User: The target is a plasmid mobilization protein from Advenella.

Target sequence: MKEAHFRIRDLTNDEYASLKNLAIQLTGKPSIAALAKQLILEKLGKNDHKLSKEKAENQGQRIEVRLQSPDLKELKERARQSNMTANRYLAMLFQAHTQKAPVLSTKEIEALYQSNAQLLRIGRNLNQIAKALNSGSQTAISTHLLNNIKDELDTHTEQVADVIRANWERMP

Starting minibinder: SRRFSRRMRRLLRRMERLRRRFNDFFDSARDGSSSSGSSISDSSLEELDDLLDELDAYLESFDDVFDEIFA

Computed backbone of the complex, before any changes:
């Protein structure tokens, strides 16, 4: 399988954020690369989207679950805090419980969502650097900007390492 | 699952490589900023391009982790 790499330069921070939001809407994830891939494949005449087809084929049967009122309220609140529907949150809990090694806890998923926000900020800072390079104005690259990128990378690395460690410690 | 653990370890290695290369670039940029003119050298521009490429590749790998979580 062959890869193609590309970089989109000279996006404003608003344009970058809008593309991330559009990527979520159209592909289910905040990846501009995934959005671009989907749009390119559509133009090449591939109307059968593999991701959507795989999701439809992988949807399980539905069941109705009755919960007492205090339990339902707590389920909805925890799902809301994790930016999930109650159904999605419940399915995640069941998958974690029935597997030999649980995939991720809700706190670990929340940490990954926070890490994604850090990646967006890193992307915005790097986009500013790329814009300065394209214009030939390297003096716009400041120590403050570089320090912000360094701090965000360090924090992101620590968060992901913590998720790996916690997952490893739960393995039987 | 062991497949998820392998994806996370690969992701961590890619992050650590990106962080090391950025720190090296950061140190070079700080040392160069005390020179005349504060221009970024051609080798620093190439390193920054490589860093941007590596960040894009990392973002794709990170998004693959989200796909696995929500599959």
């Amino acid at each position: 399988m062959k890869e193609a790499h590309f970089r989109i330069r000279d996006l404003t921070n608003d344009e970058y954020a809008s593309l991330k939001n559009l990527a979520i809407q159209l592909t289910g994830k905040p990846s501009i690369a995934a959005l671009a891939k989907q749009l390119i494949l559509e133009k090449l005449g591939k109307n059968d989207h593999k991701l959507s087809k795989e999701k439809a084929e992988n949807q399980g049967q539905r069941i109705e679950v009755r919960l007492q009122s205090p339990d339902l309220k707590e389920l909805k609140e925890r799902a809301r805090q994790s930016n999930m529907t109650a159904n999605r949150y419940l399915a995640m809990l069941f998958q974690a419980h029935t597997q030999k090694a649980p995939v991720l806890s809700t706190k670990e998923i929340e940490a990954l969502y926070q890490s994604n926000a850090q990646l967006l900020r890193i992307g915005r800072n790097l986009n500013q650097i790329a814009k300065a390079l394209n214009s030939g104005s390297q003096t716009a690259i400041s120590t403050h900007l570089l320090n912000n990128i360094k701090d965000e990378l360090d924090t992101h690395t620590e968060q992901v390492a913590d998720v790996i460690r916690a997952n490893w410690e739960r393995m039987p | 699952s062991r497949r998820f653990s392998r994806r996370m370890r690969r992701l961590l290695r890619r992050m650590e490589r990106l962080r090391r290369r950025f720190n090296d670039f950061f140190d070079s940029a700080r040392d160069g900023s005390s020179s005349s003119g504060s221009s970024i050298s051609d080798s620093s521009l190439e390193e920054l391009d490589d860093l941007l490429d590596e960040l894009d590749a990392y973002l794709e790998s990170f998004d693959d982790v989200f796909d696995e979580i929500f599959a």

Reply: All structures and binding effects here are computed estimates, which only experiments could confirm.

User: How does L48Q+D56N fare? In the binder's second helix, Leu48 rests against target Ile129, while Asp56 has no steady target contact.

Reply: It scores far below the starting design, with no reliable bound pose. Polar glutamine probably suits the hydrophobic Ile129 poorly, though the edits are not separated.

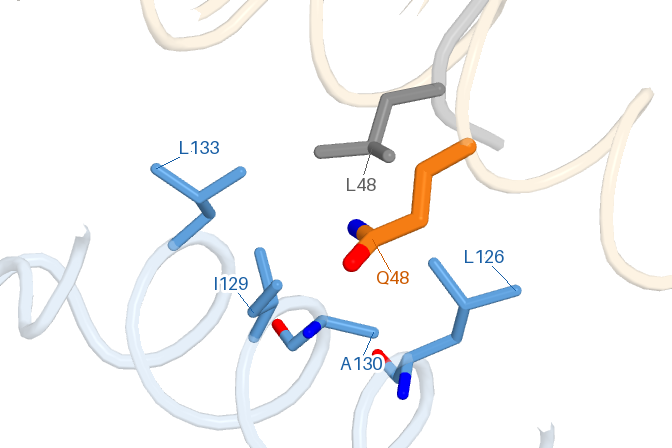
L48Q near target Ile129 and Leu133, with the old side chain gray, the new one orange and target residues blue. These views use one predicted model apiece and draw its polar contacts as dashes; only those that persist from model to model count as bonds in the text.

User: What about M8V+E60I? Binder Met8, in the first helix, meets target Ile164; Glu60 has no regular partner.

Reply: The calculation disfavors it and cannot place the binder confidently. Valine is shorter and less suited to helices than methionine, which may contribute.

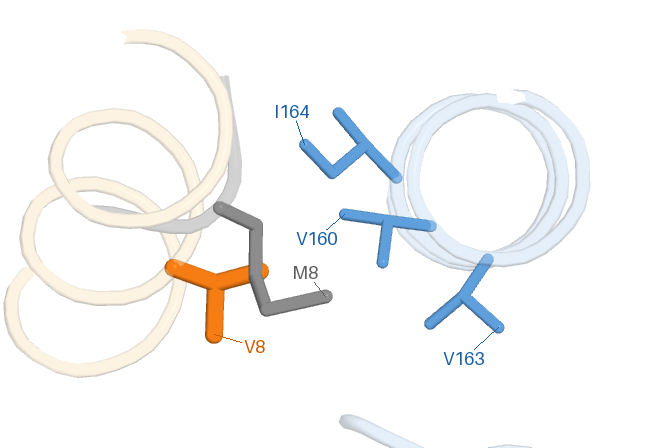
M8V beside target Val160, Val163 and Ile164.

User: In F4Y+E16I+F66A, binder Phe4 contacts target Val103 and Leu104, Glu16 grazes Thr157, and Phe66 covers Leu112 and Asn116. What happens?

Reply: This mutant is predicted to bind worse, and its pose is uncertain. Losing the large Phe66 ring is one plausible cause.

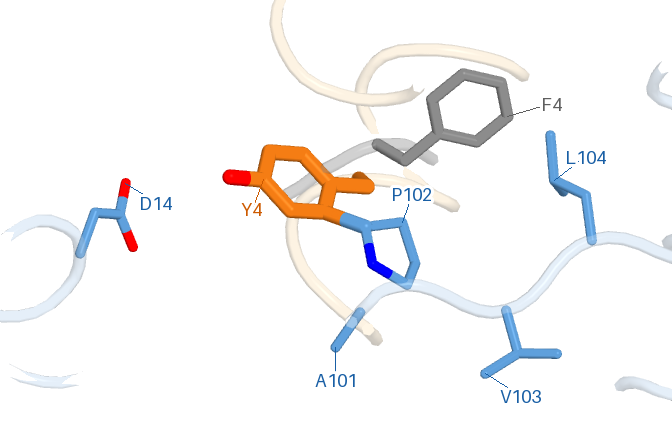
F4Y near target Val103 and Leu104.

User: And I40Y+D63Y? Binder loop residue Ile40 touches target Ile141; Asp63 makes no lasting contact.

Reply: It scores about level, so the start remains the running best. Tyr40 keeps Ile141 and hydrogen-bonds with it and target Gln138, while Tyr63 brushes Asn116 and Leu120. Contacts lost by binder Phe62 and Phe70 may offset these gains.

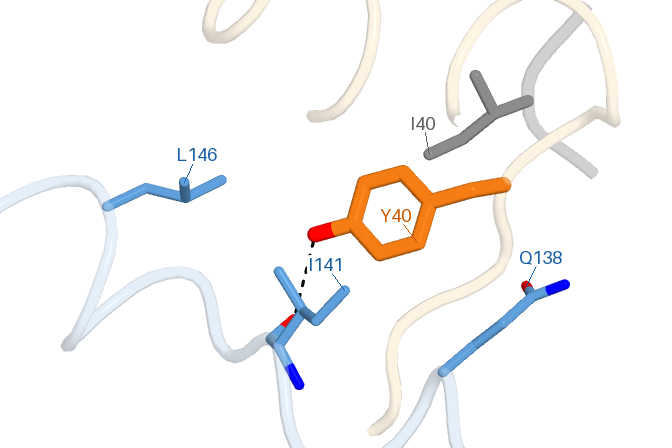
I40Y with target Gln138, Ile141 and Leu146.

User: R9Y+L48R+D56S replaces binder Arg9, against target Trp168, Leu48, against Ile129, and the unengaged Asp56. How does it compare?

Reply: It scores below the running best, without a dependable pose. Placing a charge beside Ile129 could be costly.

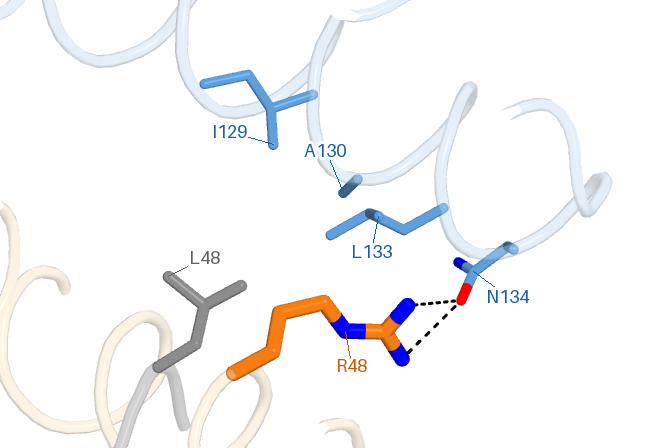
L48R near target Ile129, Ala130 and Leu133.

User: What of L48F+D67N? Binder Leu48 again starts against target Ile129, and Asp67 has no steady partner.

Reply: Predicted binding is worse, and the placement is unresolved. Polar, charged and aromatic replacements all appear in disfavored mutants, suggesting that leucine's shape matters, although none comes alone.

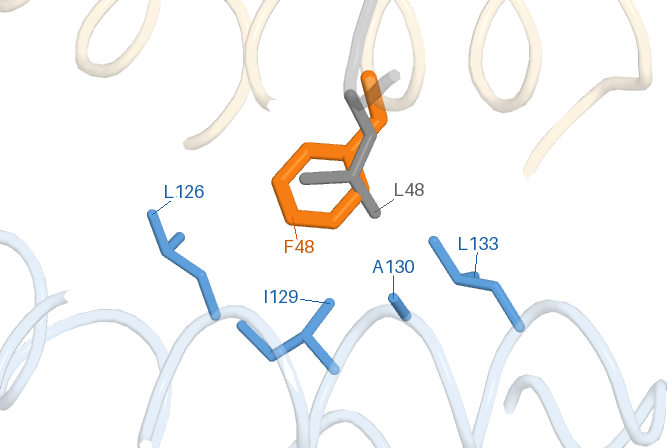
L48F near target Leu126, Ile129 and Ala130.

User: How about R19L+D53G? Binder Arg19 forms a salt bridge with target Asp154 and touches Thr157; Asp53 skims target Arg7.

Reply: This pair is disfavored, and no clear pose emerges. Leucine cannot form the salt bridge, and glycine may loosen the second helix.

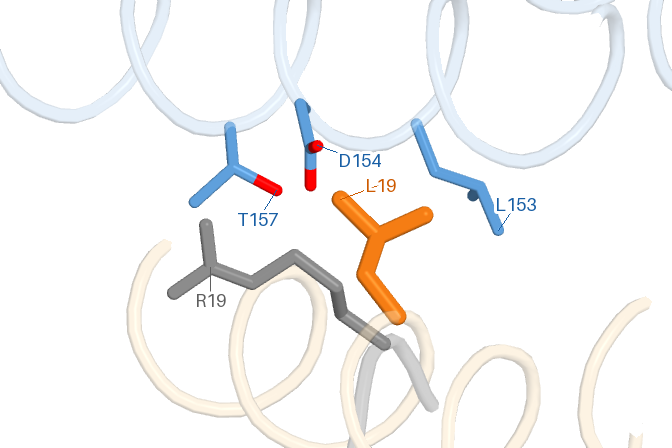
R19L laid onto the earlier pose, near target Asp154 and Thr157.

User: With F26H+S38V, binder Phe26 lies against target Leu146 and Lys150, while strand residue Ser38 lacks a steady contact. What is the result?

Reply: The mutant scores above the start and becomes the running best. His26 keeps both contacts and hydrogen-bonds to target Asn147, Val38 nestles against Ile141, Thr143 and Leu146, and binder Asn23 gains a hydrogen bond to Lys150. Either the polar ring or the hydrophobic, strand-friendly valine could be responsible.

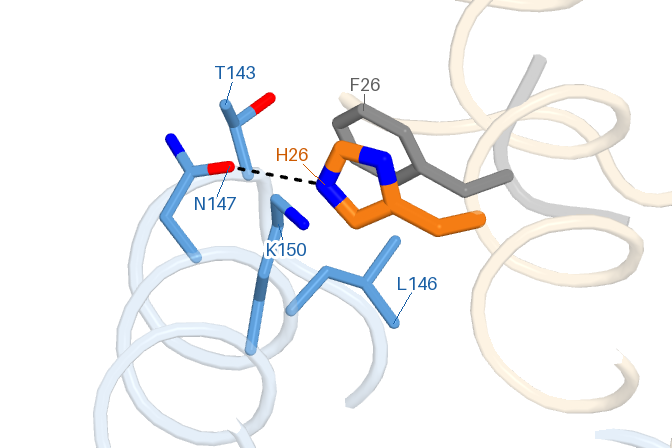
F26H with target Leu146, Asn147 and Lys150.

User: On that background, what does L51D+F66R do? Binder Leu51 touches target Leu126, and Phe66 meets Leu112, Tyr113 and Asn116.

Reply: It is predicted to bind far worse, with no trustworthy pose. Both edits put charges against largely hydrophobic surface, where shedding water is probably expensive.

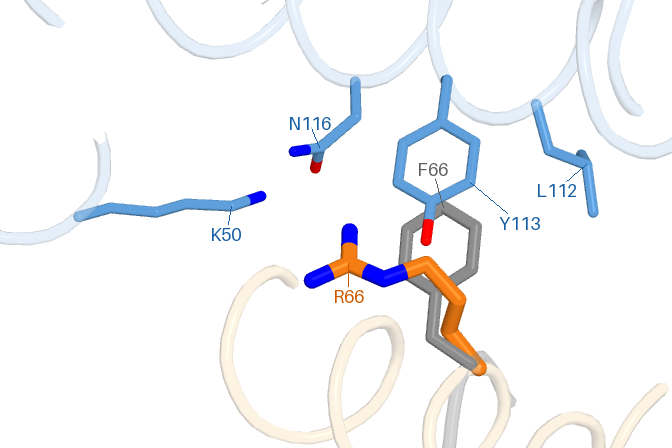
F66R laid onto the earlier pose, near target Leu112, Tyr113 and Asn116.

User: And V65A+F66E+I69L? Binder Val65 grazes target Leu112, Phe66 sits as before, and Ile69 contacts Leu104 and Ile109.

Reply: The calculation strongly disfavors it. Glu66 hydrogen-bonds to Tyr113 but leaves Leu112 and Asn116, Leu69 retains only Leu104, and Ala65 has no steady contact. The hydrogen bond apparently cannot replace the lost hydrophobic packing.

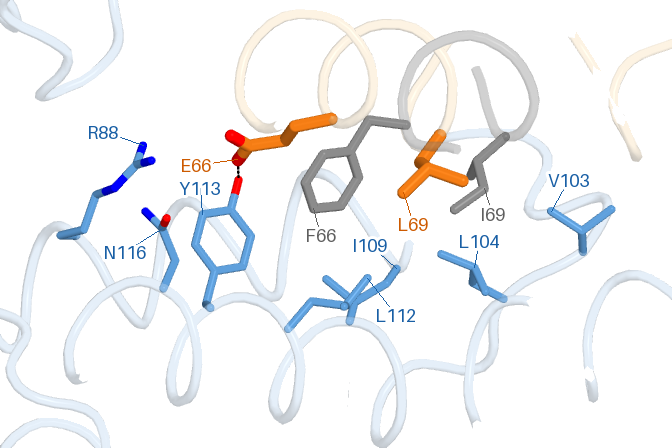
I69L+F66E near target Leu104, Ile109, Leu112 and Tyr113.

User: L45D+F70L alters both ends of the binder's second helix: Leu45 on target Leu133, and Phe70 on Gln95 and Tyr113. How does it score?

Reply: Far below the running best. Asp45 only skims Leu133 and Asn134, whereas Leu70 still packs, against Ile109 and Tyr113. The charge beside Leu133 seems the likelier cause.

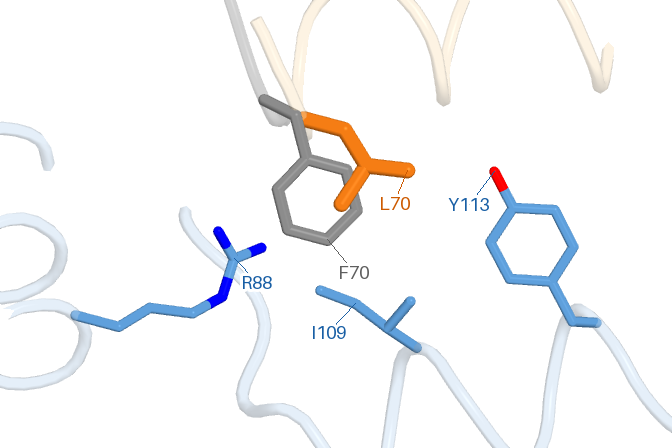
F70L near target Ile109 and Tyr113, with the old binder laid onto the new pose.

User: What about N23Y+L59I? Binder Asn23 hydrogen-bonds to target Lys150, and Leu59 contacts Leu119 and Leu120.

Reply: Predicted binding is essentially unchanged, so neither edit is kept. Tyr23 lies along Lys150 and hydrogen-bonds to target Asp154, while Ile59 hardly reaches Leu119. Gain and loss may cancel.

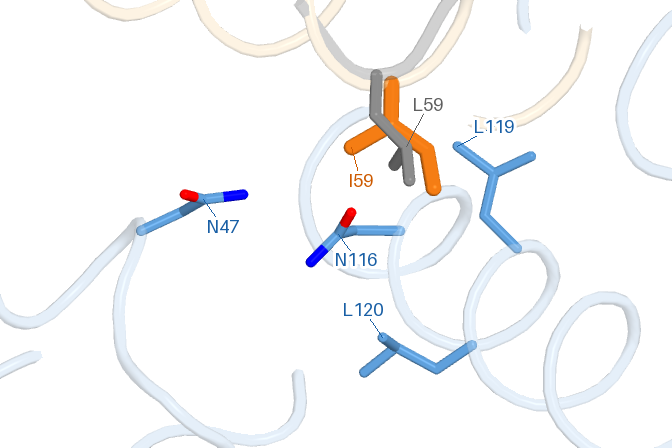
L59I beside target Leu119 and Leu120.

User: In L11K+L55F, binder Leu11 touches target Val160, and Leu55 touches Leu119. What follows?

Reply: This mutant scores below the running best. Phe55 spreads across target Leu119, Ile122 and Leu126, but Lys11 and binder Met15 both lose Val160. Uncovering that hydrophobic residue may outweigh the ring's added contacts.

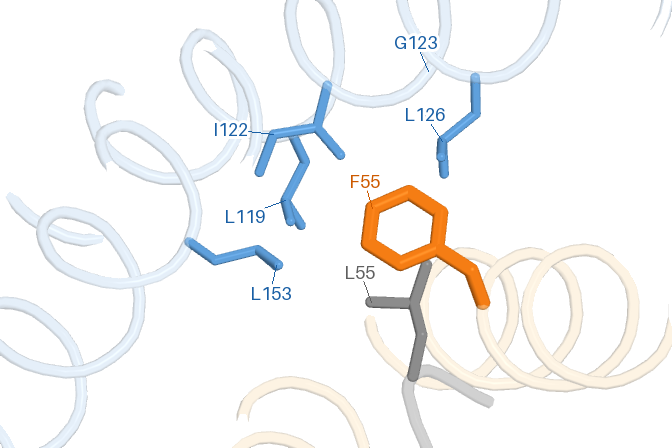
L55F among target Leu119, Ile122 and Leu126.

User: And S5Q+R19I+F62Y? Binder Ser5 grazes target Met171, Arg19 meets Thr157, and Phe62 sits among Leu112, Asn116, Leu119, His156 and Val160.

Reply: It is predicted to bind worse. Gln5 packs against Met171 and Ile19 keeps Thr157. Tyr62 hydrogen-bonds to target Ser115 and the Leu112 backbone but loses Leu119 and Val160, so its hydroxyl may pull the ring from its hydrophobic seat.

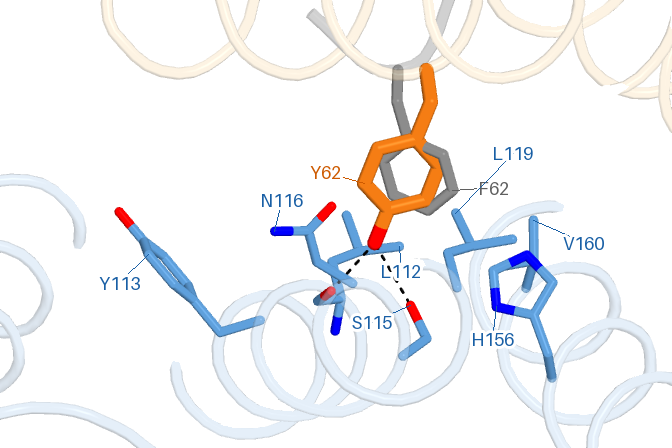
F62Y with target Leu112, Ser115, Asn116 and His156.

User: How does M8L+L45I fare? Binder Met8 contacts target Ile164, and Leu45 contacts Leu133.

Reply: The calculation favors it, and both edits join the running best. Leu8 now meets target Asn167, while Ile45 touches Leu133 lightly. Both stay hydrophobic, but the contacts do not explain the gain.

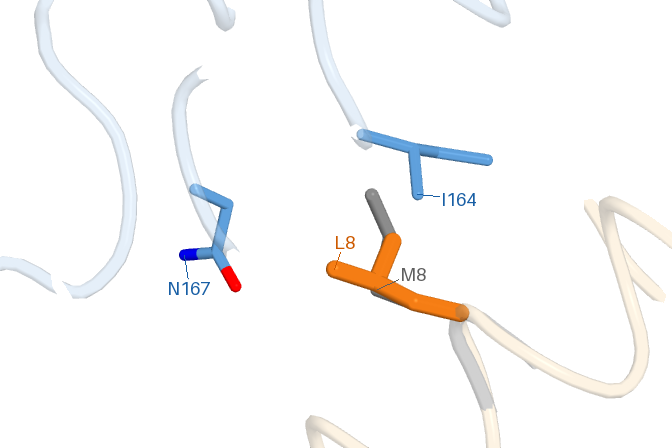
M8L near target Ile164 and Asn167, with the old binder laid onto the new pose.

User: What about L18F+G37S+S39V? Binder Leu18, in the first helix, just reaches target Leu119 and Leu153; strand residues Gly37 and Ser39 lack steady contacts.

Reply: Predicted to bind better, this becomes the running best. Phe18 packs against target Leu119, Leu126 and Leu153. Ser37 and Val39 brush the target strand around Ala140, and binder Ser35 and Ser36 gain backbone hydrogen bonds with Thr143. Fuller packing, firmer strand pairing or both could account for it.

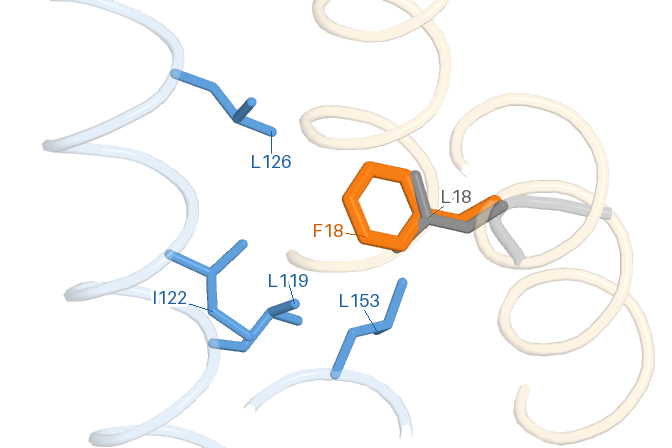
L18F among target Leu119, Leu126 and Leu153.

User: And S5Q+D63Q+F66L? Binder Ser5 and Asp63 have no steady partners here; Phe66 covers target Leu112, Tyr113 and Asn116.

Reply: It scores about the same, and the running best stands. Gln5 hydrogen-bonds to target Asn167 and Trp168 and touches Met171, Gln63 stays free, and Leu66 keeps the ring's partners. Position 66 may need hydrophobic bulk more than aromaticity, though Gln5 could mask a loss.

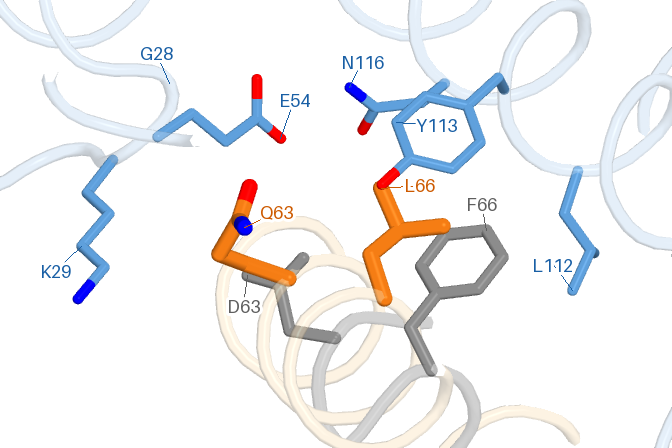
F66L+D63Q near target Leu112, Tyr113 and Asn116.

User: Which design is best overall?

Reply: The one carrying M8L+L18F+F26H+G37S+S38V+S39V+L45I, which scores far above the start and has a confidently predicted interface.

Its sequence: SRRFSRRLRRLLRRMERFRRRFNDFHDSARDGSSSSSVVISDSSIEELDDLLDELDAYLESFDDVFDEIFA

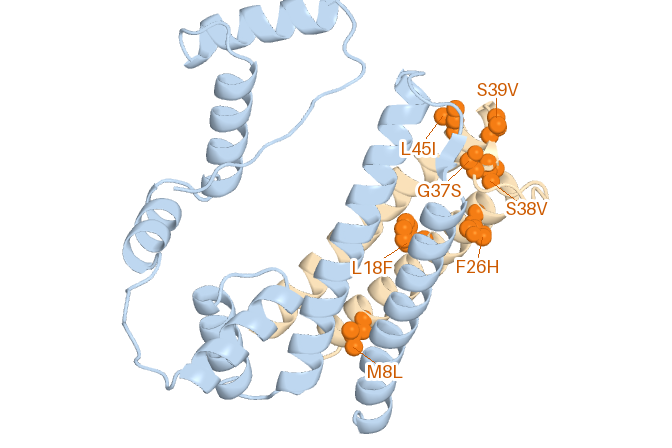
The final complex, with the target pale blue, the binder pale orange and side chains that differ from the start as orange spheres.

User: What does this target want from a binder?

Reply: The predictions favor two helices with hydrophobic faces. On the first, binder Leu11 and Met15 cover target Val160, while aromatic Phe18 and Phe22 meet Leu126 and Leu153. On the second, they favor aliphatic residues at 45, 48 and 51 against target Leu133, Ile129 and Leu126, phenylalanine at 62, and a large hydrophobic residue at 66. Between these faces, binder His26 offers a hydrogen bond, and a valine-bearing strand pairs with the target backbone around Ile141.

Because the edits come in groups, individual roles remain inferences. Still, the calculation argues against charges at binder positions 11, 45, 48, 51 and 66, alanine at 66, tyrosine at 62, and trading hydrophobic packing for hydrogen bonds.